Engineer: The target is the ferric uptake regulation protein from Actinomycetota: MEAHSESVHDQVSQRLRKSGLVYTAGRRQLVDLLLQFGRPATVPELLKRGSRLTQSSMYRNLADLEEMKIIHKVSGNDDHARYELTEEFIGHHHHLICVRCGAIDDFVVTSDTEHALDAALARAARSAKFTVSGHRLDALGLCARCKR

The starting design is a 67-residue minibinder: GLYVRIEFDPIKGELRLDFPADLDDRDRLSIKIELAEILARIFKDISEEAYYQLLDIADSLKEEKAQ

Folding the sequences together gives this model.
Amino acid sequence: MEAHSESVHDQVSQRLRKSGLVYTAGRRQLVDLLLQFGRPATVPELLKRGSRLTQSSMYRNLADLEEMKIIHKVSGNDDHARYELTEEFIGHHHHLICVRCGAIDDFVVTSDTEHALDAALARAARSAKFTVSGHRLDALGLCARCKR
Amino acid sequence: GLYVRIEFDPIKGELRLDFPADLDDRDRLSIKIELAEILARIFKDISEEAYYQLLDIADSLKEEKAQ
Repeated sequence: MEAHSESVHDQVSQRLRKSGLVYTAGRRQLVDLLLQFGRPATVPELLKRGSRLTQSSMYRNLADLEEMKIIHKVSGNDDHARYELTEEFIGHHHHLICVRCGAIDDFVVTSDTEHALDAALARAARSAKFTVSGHRLDALGLCARCKR
Repeated sequence: GLYVRIEFDPIKGELRLDFPADLDDRDRLSIKIELAEILARIFKDISEEAYYQLLDIADSLKEEKAQ
């Protein structure tokens, strides 16, 4: 865990440096919170874990990191935006979305199945004269809390 | 670029495809059939209920494509 977290921090730092930006303590703390949370997190959830960050600092850091494509927003079935590190840092994955509370969790698919998915989408795209740059696969259901 | 969004709802038994370009109806059915079969492969070891729902979705779409 520590070795993986340090690798992510080094990659983010290098990405920011190439853009002439500083990996501030606030930005580093936010990345740490996202790594520790382990699934897409709302701002209230991040604030609860990050006692040193103010709400305004959190939003500012989120906006900066999103602009640099270090994090991205993930929509659930509720009013709350959620954030996670982009796939460059945490790998390709898909989302399980609770239809009752909006909680989002991650799942991964085998390489062979990802290839089959990519191939199917590529065939459809050729018919429409379109190039697919990526895909999102969401599965809906109920999280453990919302199940009885 | 634009992303293709695939959404499977095992509670409703629905498969939705948001493709960022116009597909004619037959091509849309063809890709949805293929996706349902791929997703069935994913869910076979995760949820037996979802697996059979995805096979049923594929069969219904094949019937629709045949008229």

Where do they meet?

Analyst: The binder's first strand pairs with a target strand running from Gly134 to Leu140. Its first helix and the preceding loop cover a largely nonpolar target surface that includes helical residues Ala120, Leu121 and Ala124 and the loop residue Phe130. Every residue numbered above 67 here is the target's, and the others are the binder's. All structures and outcomes come from prediction, not from measurements of structure or affinity.

Engineer: What does I31V+I46R do?

Analyst: It is computed to be favorable and becomes the parent, the design that further changes build on. In the binder's helix, Val31 keeps Ile31's contact with Ala124 but gives up Ala120 and Leu121, while Leu35 picks up Leu121 and Leu23 reaches Ala124. Loop residue Ile46 has no lasting partner, whereas Arg46 hydrogen-bonds to the target's Val108 backbone. Either the new bond or the repacking could account for the gain.

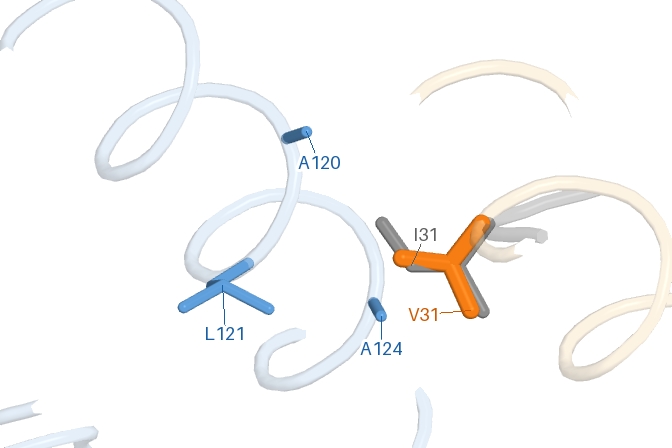
I31V is shown with the old side chain gray, the new one orange, and target Ala120, Leu121 and Ala124 blue. Only one of the repeated predictions is pictured each time, with dashes for its possible hydrogen bonds; the text goes by what most predictions agree on, which may be fewer bonds.

Engineer: And V4T+L23E on that parent?

Analyst: That pair is computed to be strongly unfavorable. In the parent, strand residue Val4 rests against Leu121 and Val132, and loop residue Leu23 against Ala124. The variant cannot be placed reliably on the target. A hydroxyl and a carboxylate probably suit these nonpolar surfaces poorly, though their effects cannot be separated.

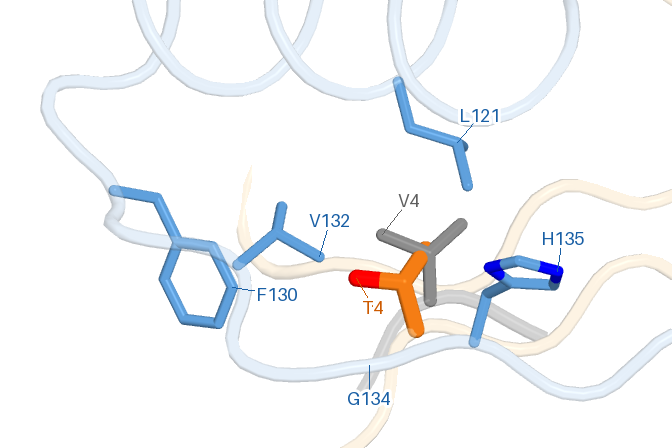
V4T is shown with target Leu121, Phe130 and Val132.

Engineer: How does R5K+D9G fare?

Analyst: It too is computed to be strongly unfavorable, with no dependable bound arrangement. On the parent's strand, Arg5 forms a salt bridge with Asp138 and Asp9 touches Leu140. Lysine keeps the charge with a different geometry, and glycine may loosen the strand, but both explanations are tentative.

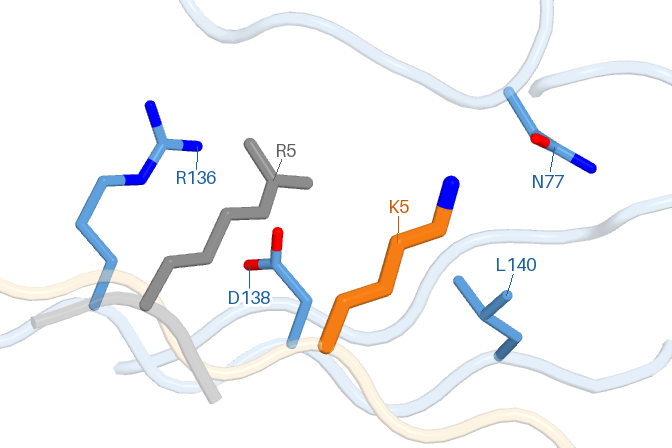
R5K is overlaid on the parent's pose, near target Arg136, Asp138 and Leu140.

Engineer: What about A21F+L39K?

Analyst: The result is computed to be highly unfavorable. The parent's loop residue Ala21 meets Phe130, and its helix residue Leu39 meets Leu137. The variant's position is uncertain, but phenylalanine could crowd the loop, and lysine could bring a charge into a hydrophobic contact.

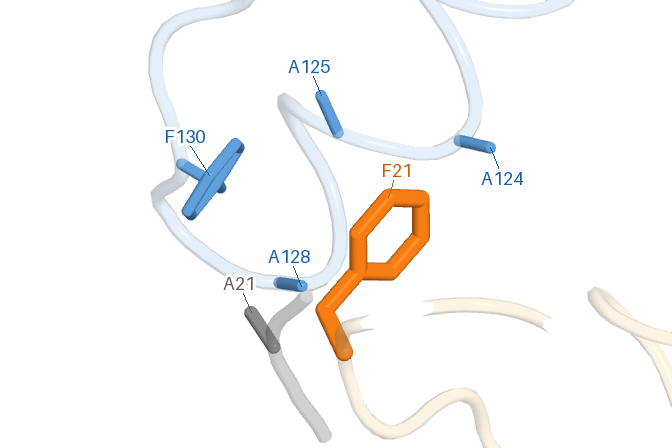
A21F appears beside target Ala124, Ala128 and Phe130.

Engineer: What happens with F19Y+E34M?

Analyst: This variant is computed to be unfavorable by a wide margin. In the loop, Tyr19 retains Phe19's contacts with Ala124, Ala125 and Phe130 and adds hydrogen bonds to the backbone of Leu121 and Ala125. In the helix, Met34 still touches Ala120 but loses Glu34's salt bridge to Arg123. That loss, or the cost of burying a hydroxyl, may outweigh the added bonds.

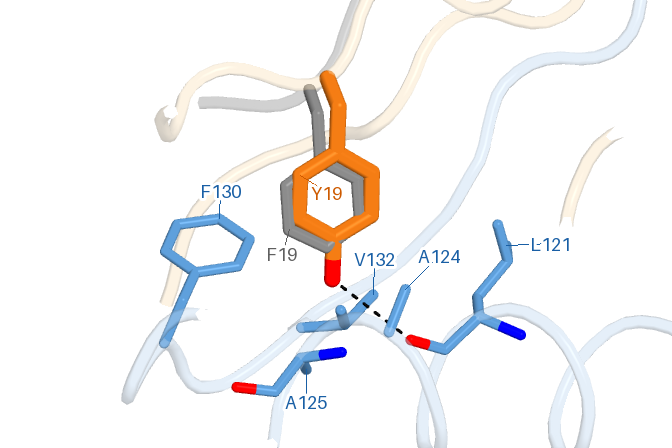
F19Y is drawn with target Leu121, Ala124, Ala125 and Phe130.

Engineer: How does E7H+D27L compare?

Analyst: It is computed to be neutral, so the parent stays. On the strand, Glu7 touches Leu140 and sits near the similarly charged Asp138, while His7 simply lies against Asp138. In the helix, Leu27 trades Asp27's hydrogen bond to Ser127 for glancing contact with Ala124 and Ser127. Binder Ile6 also leaves Leu121. The effects may cancel, or each may be small.

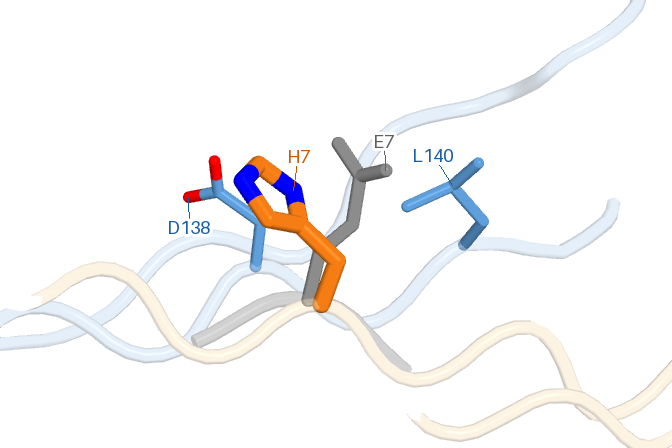
E7H is shown beside target Asp138 and Leu140.

Engineer: And E7D+L35E?

Analyst: Together they are computed to be strongly unfavorable, and no trustworthy complex emerges. Asp7 preserves the negative charge that the parent holds near Asp138. Glu35 replaces a helix leucine lying against Leu121, which makes it the likelier cause on chemical grounds, since burying a carboxylate is costly.

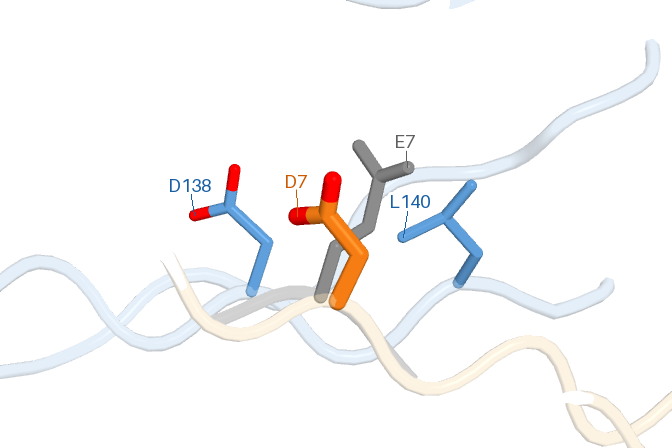
E7D appears with target Asp138 and Leu140.

Engineer: What comes of D9Q+F19L?

Analyst: It is computed to be unfavorable. Gln9 touches Leu140 as Asp9 does, but Leu19 keeps none of Phe19's steady contacts. Binder Ala21, Leu23 and Leu35 also lose their partners, although Leu2 and Tyr3 gain hydrogen bonds to the target backbone. This suggests that the aromatic ring helps seat the surrounding loop and helix.

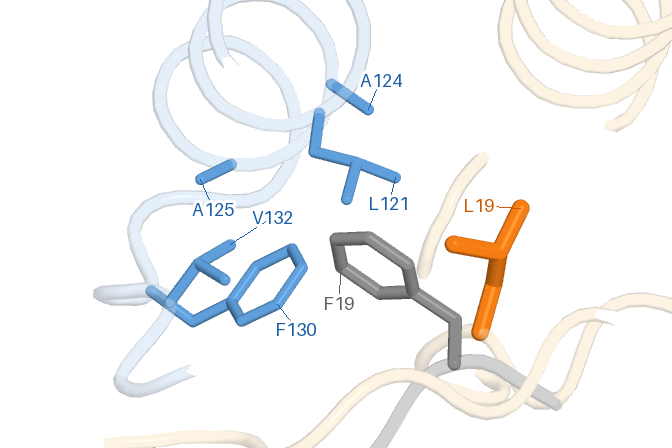
F19L is shown among target Ala124, Ala125 and Phe130.

Engineer: What about L2G+Y3I?

Analyst: This pair is computed to be favorable and is carried forward. Leu2 only grazes Phe130 and Ser133, whereas Gly2 makes backbone hydrogen bonds with Thr131 and Ser133. Ile3 lies against Gly134 and His135, just as Tyr3 does. The gain plausibly comes from longer strand pairing, which isoleucine's preference for strands may support.

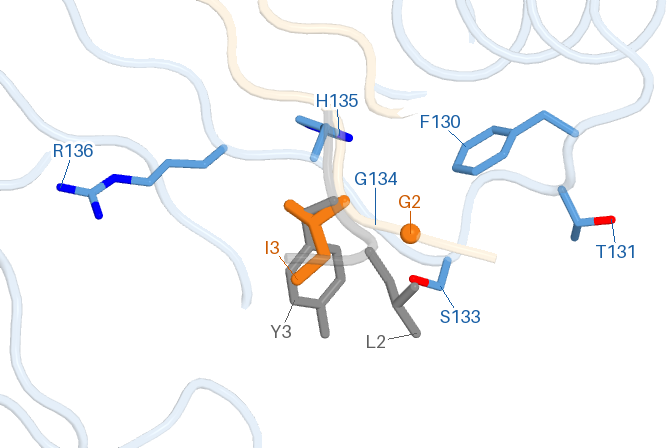
L2G+Y3I is drawn with target Thr131, Ser133, Gly134 and His135.

Engineer: How does G2Y+L23V do from there?

Analyst: Against the new parent, it is computed to be unfavorable. Tyr2 keeps glycine's backbone bonds and adds contact with Phe130, so those bonds do not require glycine. Val23 meets Phe130 instead of Ala124. Binder Phe19 shifts from Ala125 to Leu121, while Ala21 loses Phe130 and Leu35 loses Leu121. Disturbed packing around the loop may be the cost.

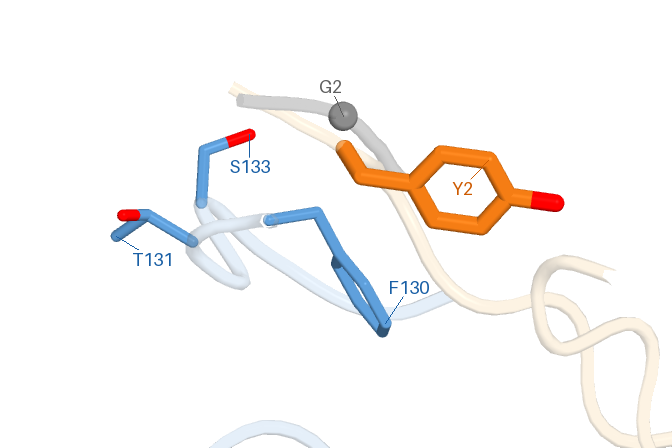
G2Y appears beside target Phe130, Thr131 and Ser133.

Engineer: And V4Y+D27N?

Analyst: That variant is also computed to be unfavorable. Tyr4 preserves Val4's contacts, reaches Ala125 and hydrogen-bonds to the backbone of Leu121 and Ala125. Asn27 keeps the bond to Ser127. Elsewhere, Arg46 gains Phe107, but Leu35 loses Leu121. The large ring may compete for space with the binder's own helix.

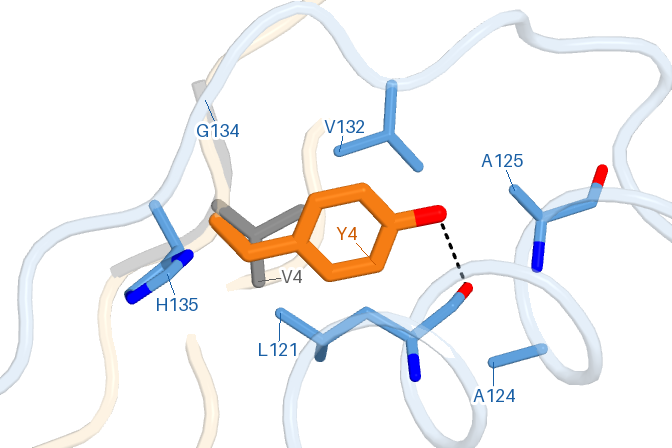
V4Y is shown with target Leu121, Ala125 and Val132.

Engineer: What does P10M+E34D do?

Analyst: It is computed to be favorable, making this variant the parent. Pro10, in the loop after the strand, touches Leu140 but has no amide hydrogen to donate. Met10 has one, forms a backbone hydrogen bond with Leu140 and also reaches Gly141. The shorter Asp34 retains the Arg123 salt bridge while leaving Ala120, and Phe43 loses Ala139. Extended backbone pairing is a reasonable explanation, though neither change is tested alone.

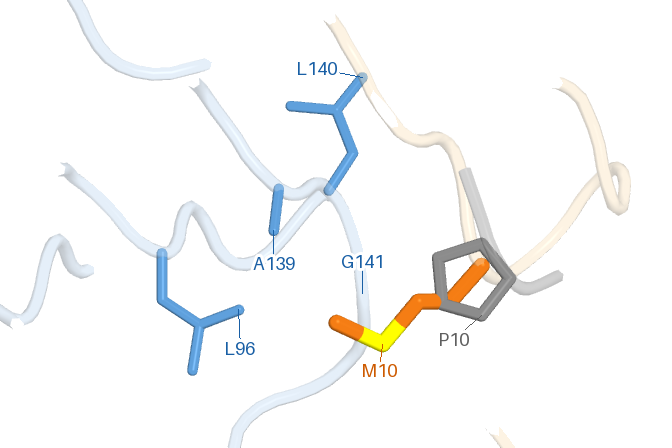
P10M is drawn with target Leu96, Ala139, Leu140 and Gly141.

Engineer: How about E7T+Y52R?

Analyst: The effect is computed to be neutral, and neither change is kept. Thr7 holds the Leu140 contact without Glu7's charge near Asp138, and binder Phe43 gains Leu96. Position 52, in the second helix, makes no sustained target contact as tyrosine or arginine.

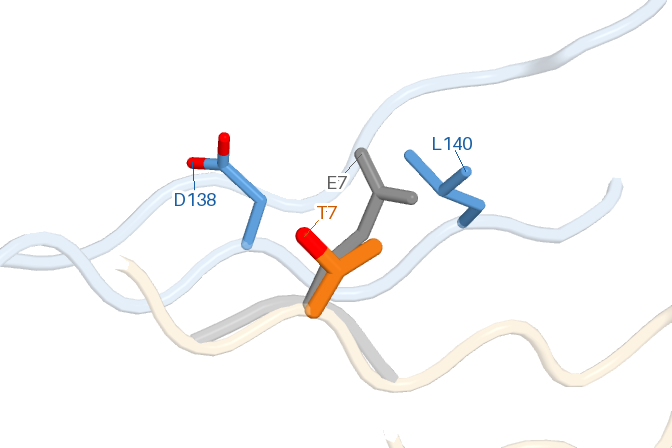
E7T appears next to target Asp138 and Leu140.

Engineer: And I11V+A50G?

Analyst: It is computed to be about level with the parent, which stays. Loop residue Ile11 touches Val99, Gly141 and Leu142, while Val11 reaches only Gly141. Met10 loses Gly141, and Phe43 regains Ala139. Neither residue at position 50, in the second helix, engages the target. Isoleucine's extra reach seems dispensable.

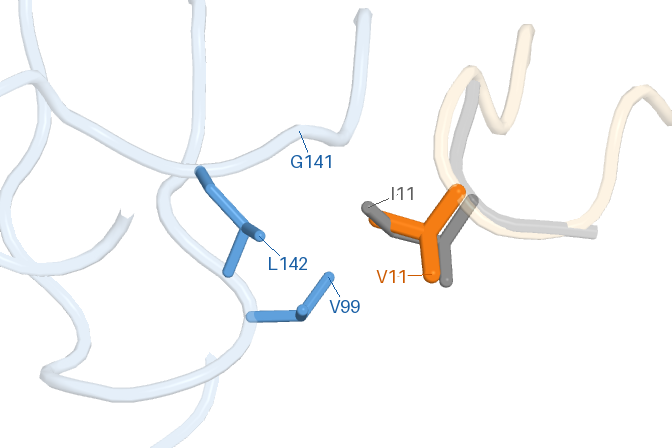
I11V is shown with target Val99, Gly141 and Leu142.

Engineer: What if the pairing is E7T+I11V?

Analyst: That is computed to be neutral as well and is not adopted. Thr7 again removes the charge near Asp138, and Val11 again keeps only Gly141. Since both also leave the outcome unchanged with other partners, each probably matters little.

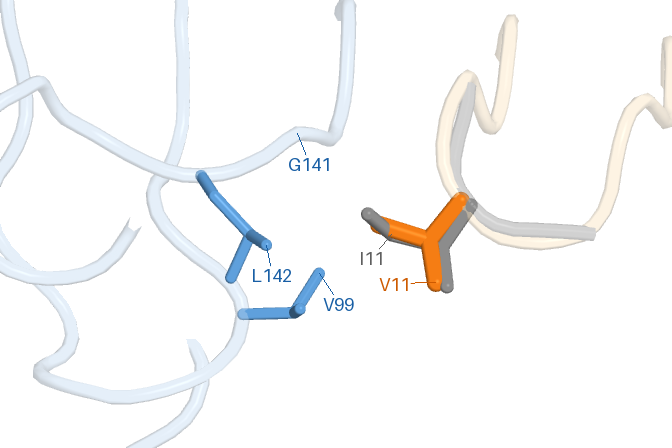
I11V is drawn beside target Val99, Gly141 and Leu142.

Engineer: How does E7T+K62R fare?

Analyst: The parent stands, as this variant is computed to be roughly equivalent. Thr7 stays against Leu140, and neither Lys62 nor Arg62, in the second helix, has a steady target partner. Relieving the apparent repulsion from Asp138 still brings no evident benefit.

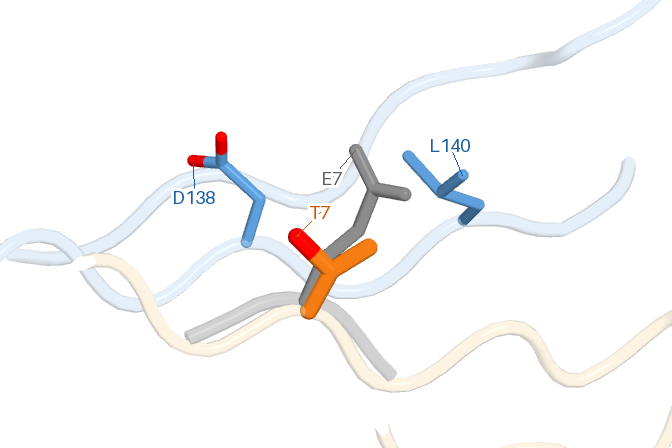
E7T is shown near target Asp138 and Leu140.

Engineer: What about E7K+M10Q?

Analyst: It is computed to be neutral, leaving the parent in place. Lys7 touches Leu140 but forms no salt bridge with Asp138. Gln10 reproduces Met10's backbone bond and its contacts with Leu140 and Gly141. Phe43 gains Leu96 and Ala139, while Asp9 loses Leu140. This fits the idea that position 10 contributes mainly through its backbone.

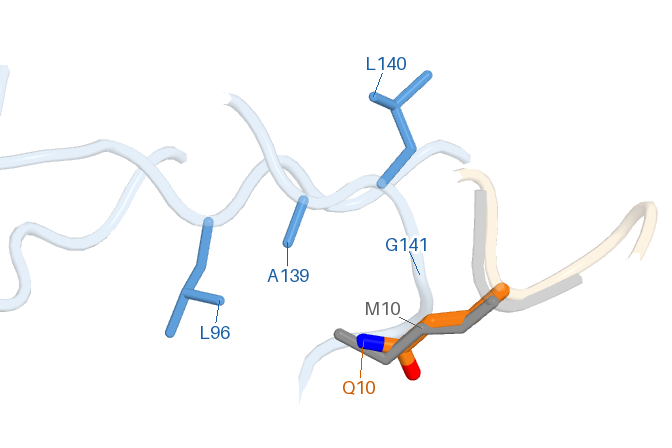
M10Q appears with target Leu96, Ala139, Leu140 and Gly141.

Engineer: And I6L+F8L?

Analyst: These changes are computed to be neutral and are not retained. Leu6 loses Ile6's contact with Leu121 but keeps Leu137 and the backbone bonds to Arg136 and Asp138. Leu8 pairs with Asp138 and Leu140 as Phe8 does. The strand apparently tolerates these hydrophobic swaps while its pairing survives.

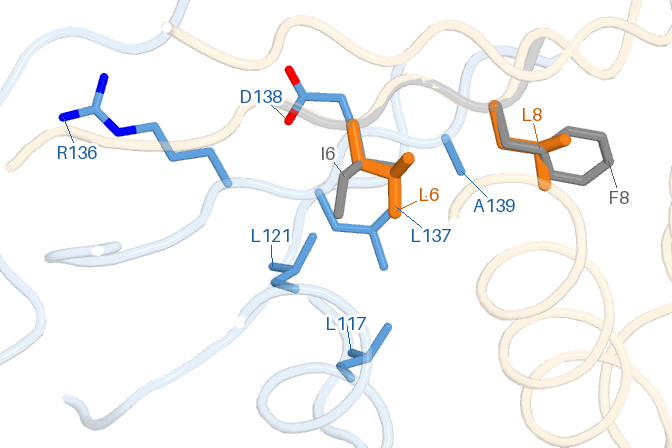
I6L+F8L is drawn with target Leu121, Arg136, Leu137 and Asp138.

Engineer: Which design comes out best overall?

Analyst: The one carrying L2G+Y3I+P10M+I31V+E34D+I46R. It is computed to be far more favorable than the start, with a confidently predicted interface. Its sequence is: GGIVRIEFDMIKGELRLDFPADLDDRDRLSVKIDLAEILARIFKDRSEEAYYQLLDIADSLKEEKAQ

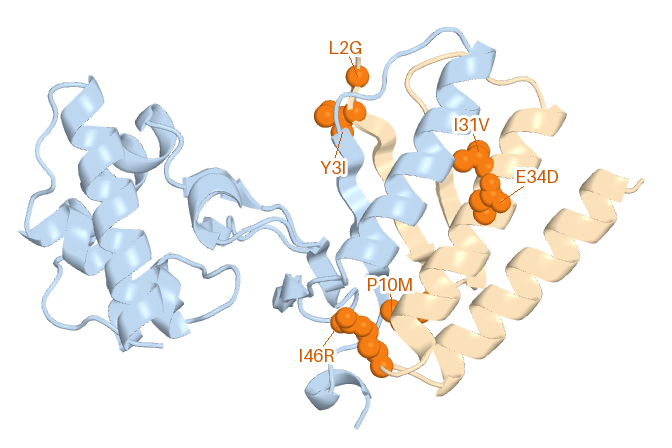
The whole final complex shows the target in pale blue and the binder in pale orange, with side chains that differ from the start as orange spheres.

Engineer: So what does this target want from a binder?

Analyst: The predictions favor long backbone pairing, from binder positions 2, 4, 6, 8 and 10 to the target stretch between Thr131 and Leu140. Glycine serves at position 2, next to Ile3. At position 10, methionine and glutamine both supply the backbone donor that proline lacks.

Beside the strand, they favor closely fitted nonpolar side chains: Val4 against Leu121 and Val132, Phe19 and a small Ala21 against Phe130, Leu23 and Val31 against Ala124, Leu35 against Leu121, and Leu39 against Leu137. The preferred polar contacts are an acid at position 34 for the target's Arg123 and an arginine at 46 for the Val108 backbone. Binder positions 7, 11, 50, 52 and 62 look more forgiving.

The predictions argue against polar or charged groups in the nonpolar patch, extra bulk at positions 4 and 21, replacing Phe19, and altering Arg5 together with putting glycine at 9. Because the changes come in pairs, these individual preferences remain inferences. Added hydrogen bonds are not enough in themselves: variants with tyrosine at position 4 or 19 gain them and are still computed to be unfavorable.